Student: What surface of the target does this binder cover?

Tutor: A face made mostly of loops on the bacterial cell shape protein CcmA, with exposed nonpolar side chains among polar and charged ones. All structures and outcomes here are computed, with no affinity measured.

Student: The target sequence is: MKSESDLKIEKLLKKGVKIPNPESIEIGPEVDTNRISGDGVVIYSGCKIFGRSMLILQGSILGYEGPVTIESCQIGPHVELKGGFFRNAVFLKKSSMGSGANVREGTILEEESSGRPPRL

The starting nanobody is: QVQLQESGGGLVQAGDSLRLSCTTSGSTSGITLIGWFRQAPGEEREFGASILDDGNTNYADSVKGRFTISRDNAKNTVYLQMNSLKAEDTAVYYCAALVLVDSDRGNYDLYWGQGTQVTVSS

How do they meet?

Tutor: Numbering runs sequentially along each chain, without an antibody scheme. The binder's CDR2 loop meets target R35, S53 and Q74, while CDR3 covers L55 and L57 and reaches S37 and D39. Framework F47 rests on target L92.

Student: Binder L52 packs against target S53 and Q74. Is L52S predicted to bind more strongly, more weakly or the same?

Tutor: Much more weakly, with no reliable placement on the target. Serine probably leaves too little nonpolar bulk to fill that space.

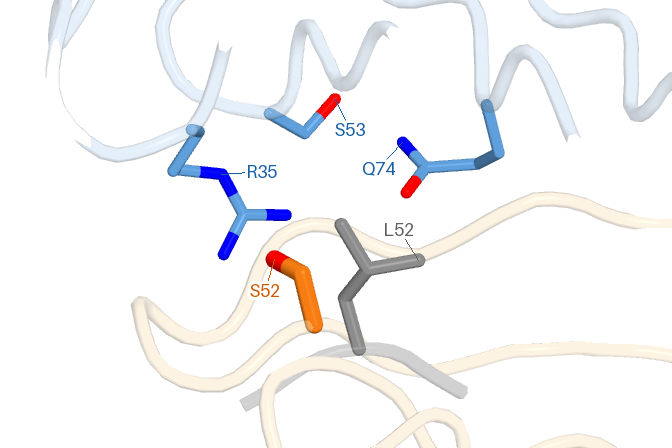
L52S near target R35, S53 and Q74, with the old side chain gray, the new one orange and target residues blue. In every panel, a dashed line is a polar contact in that particular model; some don't hold up in repeat predictions, and the text doesn't count them.

Student: Binder T32, in CDR1, grazes target L55. If I introduce T32I, does predicted binding go down?

Tutor: No, it goes up, and this becomes the baseline. Isoleucine packs against target L55 and R35, plausibly because it offers more nonpolar surface.

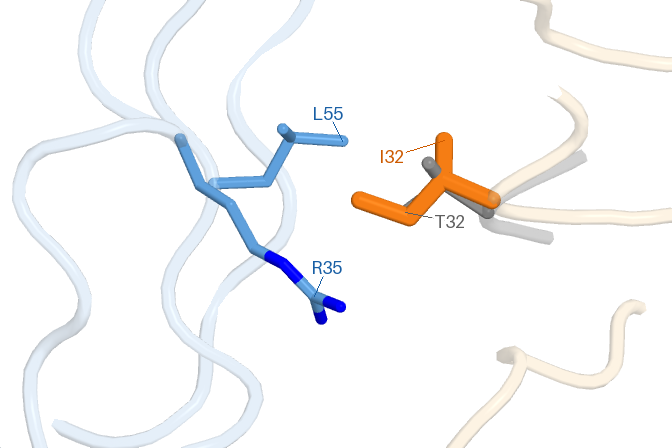
T32I beside target R35 and L55.

Student: Binder L52 sits on target S53 and Q74, N56 leans on S53, and L110 in CDR3 has no consistent contact. How does L52V with N56V and L110F compare with the baseline?

Tutor: Behind it in predicted binding. V56 still meets target S53 and F110 finds no regular partner, but V52 only brushes R35, and binder D54 loses its hydrogen bond to S53. Looser CDR2 packing may be responsible, though no replacement is isolated.

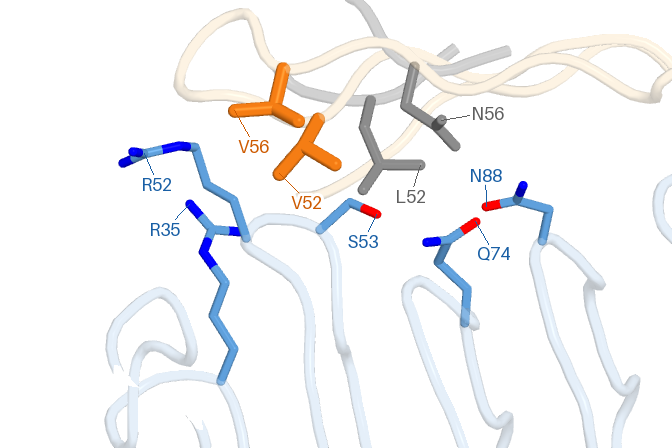
L52V and N56V among target R35, R52, S53, Q74 and N88.

Student: Take N56S alone, at that contact with target S53. Stronger, weaker or unchanged?

Tutor: Weaker in the prediction, and its position on the target is uncertain. Serine stays polar but may lack the reach of asparagine's amide.

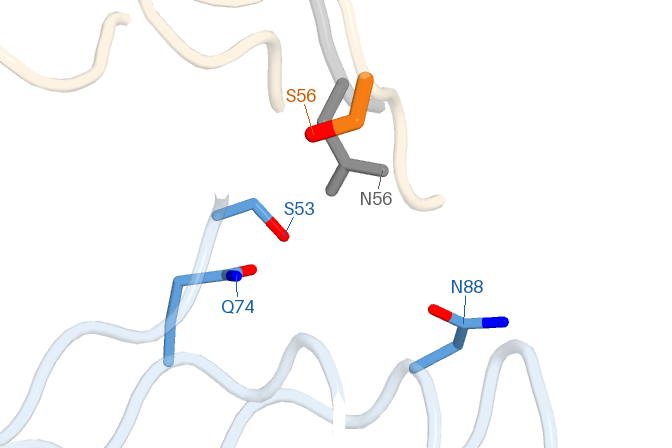
N56S near target S53, Q74 and N88.

Student: Binder R105 in CDR3 forms a salt bridge with target D39 and backbone hydrogen bonds with S37 and G38. Does R105S lower predicted binding?

Tutor: Yes, sharply, and no dependable pose emerges. Serine has a backbone too, so the likely loss is the long, positive side chain that pairs with D39.

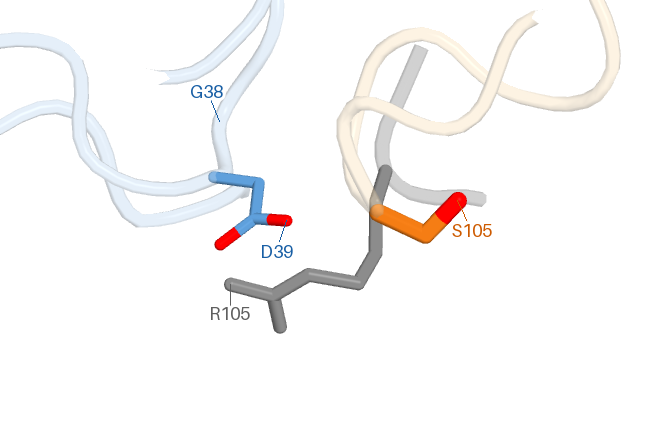
R105S laid onto the earlier design's pose, beside target G38 and D39.

Student: Back at binder N56, against target S53, how does N56V fare by itself?

Tutor: It is predicted to fall far behind, without a trustworthy pose. Valine's branched, nonpolar shape may suit this polar spot poorly. The contacts don't explain why the earlier triple containing it suffers less.

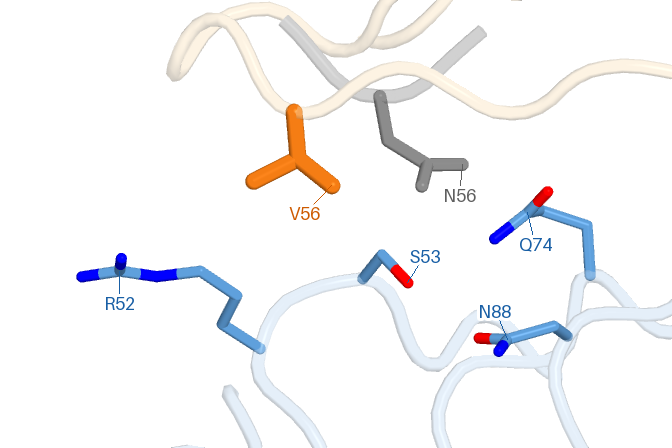
N56V near target R52, S53, Q74 and N88.

Student: Binder D53 pairs with target R35, Y59 skims target G106 and I108, and R105 pairs with target D39. Is D53T with Y59E and R105K stronger, weaker or unchanged?

Tutor: Much weaker, as modelled, with no convincing placement. Threonine removes the charge facing R35, lysine keeps a charge but changes its geometry, and glutamate replaces an aromatic ring. Any of them could contribute.

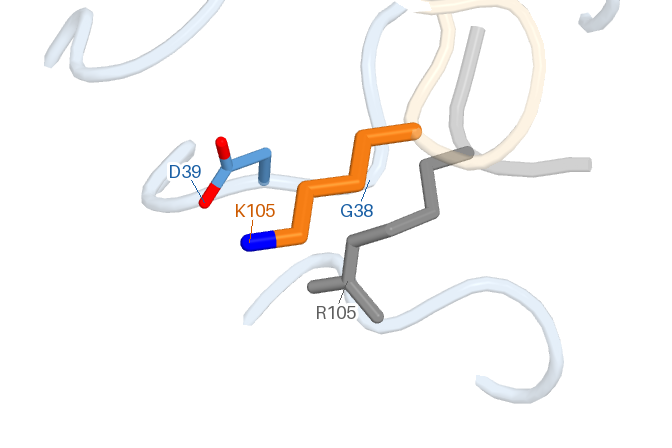
R105K beside target G38 and D39.

Student: Binder G106 in CDR3 only brushes target S37. Does predicted binding drop with G106L?

Tutor: No, it rises greatly, giving a new baseline that also keeps I32. The leucine merely grazes target Q58, but the binder shifts. Its L33 now packs on target Q74, L110 packs on L92, and D109 forms a salt bridge with K93. Binder R105 loses its backbone hydrogen bonds, and L98 leaves target L57. Perhaps replacing flexible glycine favors a loop shape that seats the binder better.

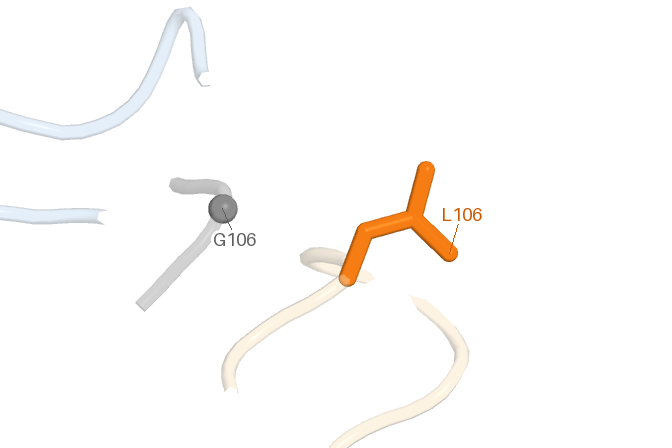
G106L with the old binder laid onto the new pose and no target residue close enough to draw.

Student: Binder Y108 lies on target L57, with a backbone hydrogen bond to Q58. Where does Y108H stand against this baseline?

Tutor: Far behind in the prediction, with no reliable pose. The smaller, more polar ring may cover L57 less well in this setting.

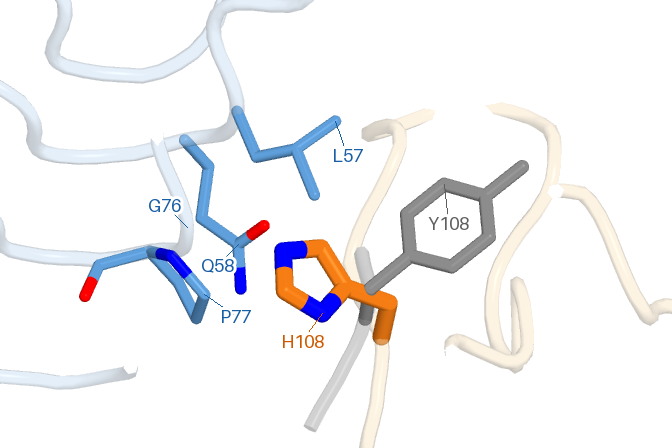
Y108H near target L57, Q58, G76 and P77.

Student: Binder L110 now rests on target L92 and K93. Does L110V come out stronger, weaker or the same?

Tutor: Much weaker in predicted binding. Valine keeps L92 but misses K93, and the pose moves. Binder L98 regains target L57, while D54 loses its bond to S53. Shortening this side chain seems to unsettle the wider arrangement here.

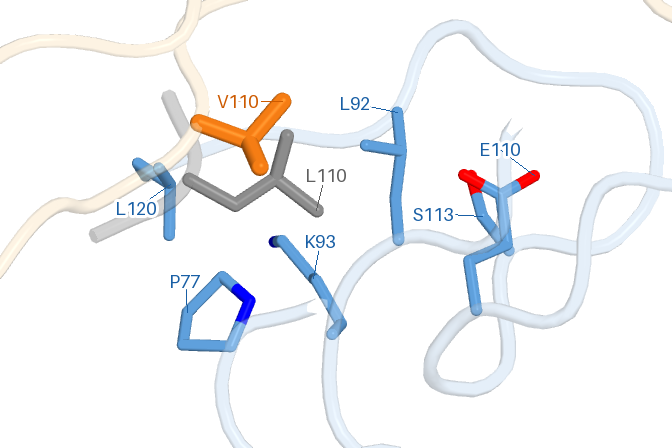
L110V near target P77, L92 and K93.

Student: If D53Y replaces the binder's salt bridge partner for target R35, is binding expected to fall?

Tutor: Yes, steeply, and the binder finds no clear placement. Tyrosine is bulky and neutral, so this single replacement suggests that R35 favors a small acidic partner.

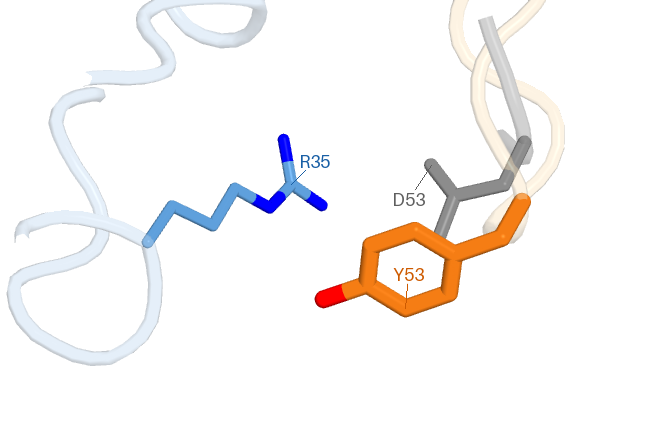
D53Y beside target R35.

Student: Binder L52 contacts target S53 and Q74, Y108 contacts L57 and Q58, and L110 contacts L92 and K93. How does L52M with Y108R and L110I compare?

Tutor: It trails far behind in the prediction. M52 keeps only Q74, R108 keeps only L57, and I110 has no lasting contact. The pose shifts, and although binder L98 regains L57, the salt bridges to target D39 and K93 go, along with N107's hydrogen bond to D39. Those losses probably matter, but cannot be pinned on one replacement.

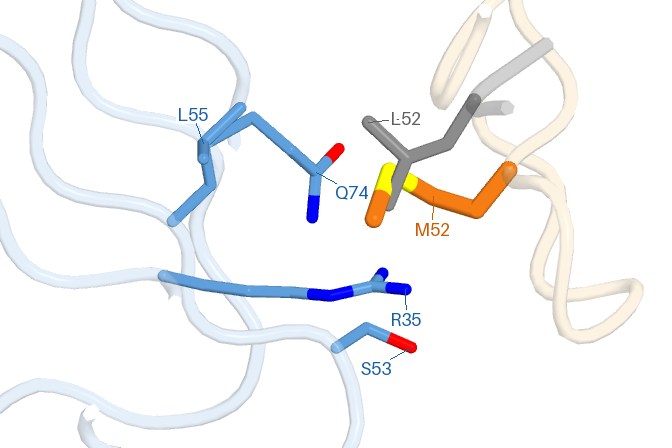
L52M near target R35, S53, L55 and Q74.

Student: What about N56E, where the binder meets target S53: stronger, weaker or no change?

Tutor: Predicted to be much weaker, with an unresolved pose. Extra length and a negative charge near binder D53 and D54 may both hurt. With serine and valine also losing, asparagine's size and neutral amide seem to fit best.

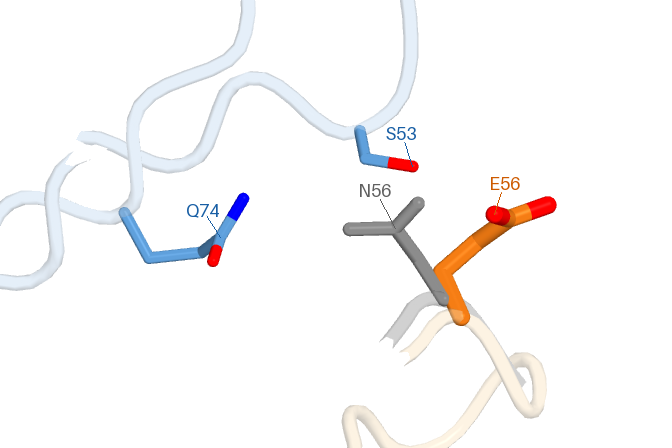
N56E laid onto the earlier design's pose, near target S53 and Q74.

Student: Suppose L52F enlarges the binder residue against target S53 and Q74. Does predicted binding go down?

Tutor: Yes, a long way. The ring touches both, plus R35, but the binder moves. New contacts form with target R52, V90 and E105, while binder I32 leaves L55, and D54 and N56 lose S53. The ring probably crowds a space that leucine fits.

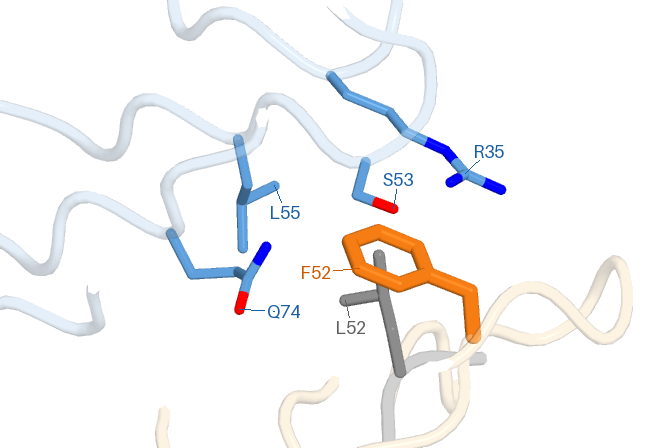
L52F among target R35, S53, L55 and Q74.

Student: Binder I32 packs on target L55, Y108 meets L57 and Q58, and L110 meets L92 and K93. How does I32T with Y108H and L110V stack up?

Tutor: Ahead in predicted binding, so all three enter the baseline alongside L106. T32 only skims target R35 and L55, H108 keeps tyrosine's contacts, and V110 packs on P77 and L92. The pose shifts, bringing framework F37 onto target V90 and R45 against the similarly charged K94, while binder D109 loses its salt bridge.

Two of these replacements lose badly alone, and the third reverses an earlier gain. The smaller side chains may together allow a different seating, but none can take the credit individually.

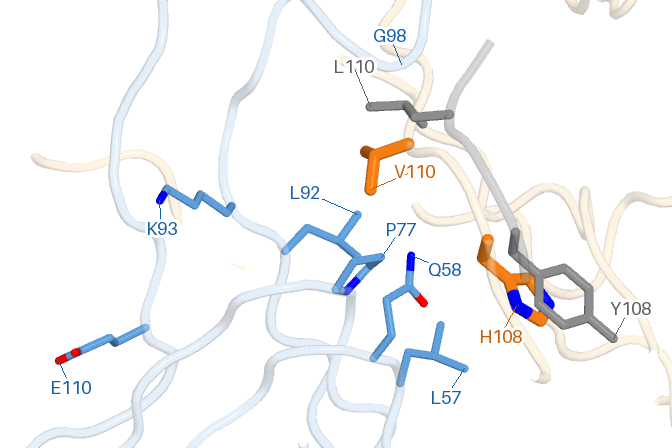
L110V and Y108H near target L57, Q58, P77, L92 and K93.

Student: Binder L33 in CDR1 packs against target Q74 and V90. Is L33T stronger, weaker or unchanged?

Tutor: Much weaker, by prediction. Threonine just brushes target L55 and Q74, and the pose changes. Binder F37 picks up target I108, but R45 leaves K94 and D54 loses its bond to S53. Leucine's nonpolar reach probably helps hold the binder in place.

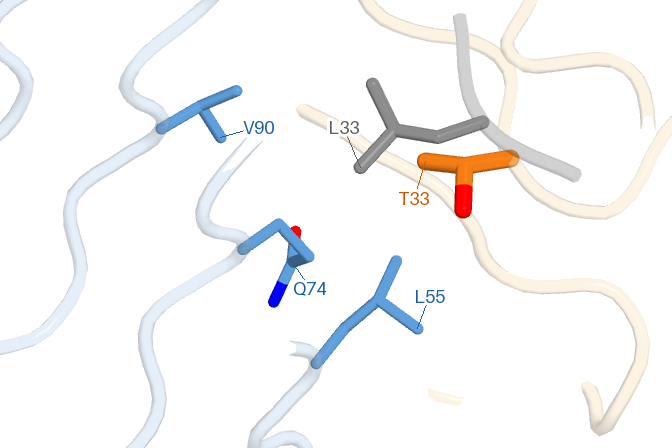
L33T near target L55, Q74 and V90.

Student: Binder Y111 in CDR3 grazes target G98. Does Y111R reduce predicted binding?

Tutor: No, it holds about steady, and the baseline keeps tyrosine. Arginine makes no persistent contact, and the close approach of like charges between binder R45 and target K94 disappears. Position 111 probably contributes little to the interface.

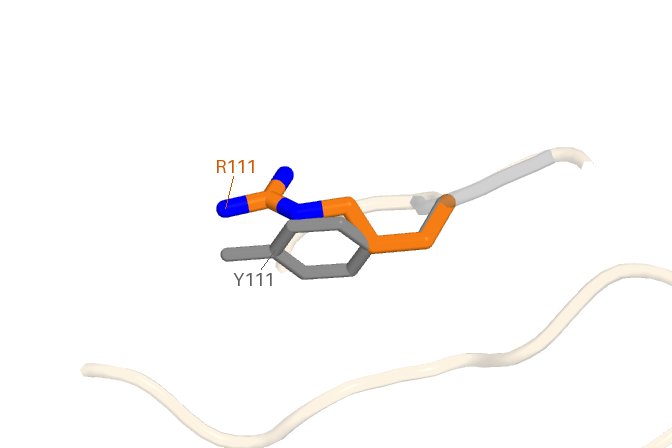
Y111R with the old binder laid onto the new pose and no target residue close enough to draw.

Student: Which design is best overall?

Tutor: The one carrying G106L, Y108H and L110V, with threonine restored at 32. It is predicted to bind far better than the start, with a confidently modelled interface in which L106 now packs on target R35, I36, S37 and L57. Its sequence is: QVQLQESGGGLVQAGDSLRLSCTTSGSTSGITLIGWFRQAPGEEREFGASILDDGNTNYADSVKGRFTISRDNAKNTVYLQMNSLKAEDTAVYYCAALVLVDSDRLNHDVYWGQGTQVTVSS

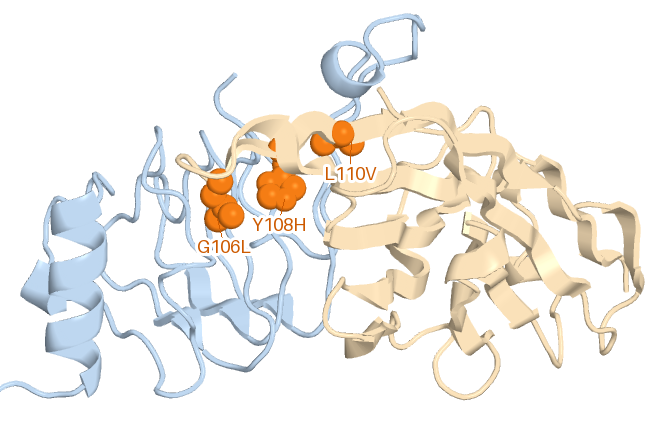
The whole final complex, with the target pale blue, the binder pale orange and side chains that differ from the start as orange spheres.

Student: So what does this target want from a binder?

Tutor: The predictions favor leucine at binder positions 33 and 52, packing around target Q74, with acidic D53 facing R35 and D54 and N56 hydrogen bonding to S53. In CDR3 they favor leucine at 106 and arginine at 105, although the final model shows only a backbone bond for R105, with N107 bonding to target D39. Binder L98, H108 and V110 cover target L57, P77 and L92, while framework F37 and F47 rest on V90.

They argue against shrinking L33, making L52 much smaller or larger, replacing N56, or removing the charge at 53 or 105. Position 111 looks tolerant. Positions 32, 108 and 110 are best judged together, since histidine at 108 and valine at 110 are favored only in the combination that also has threonine at 32.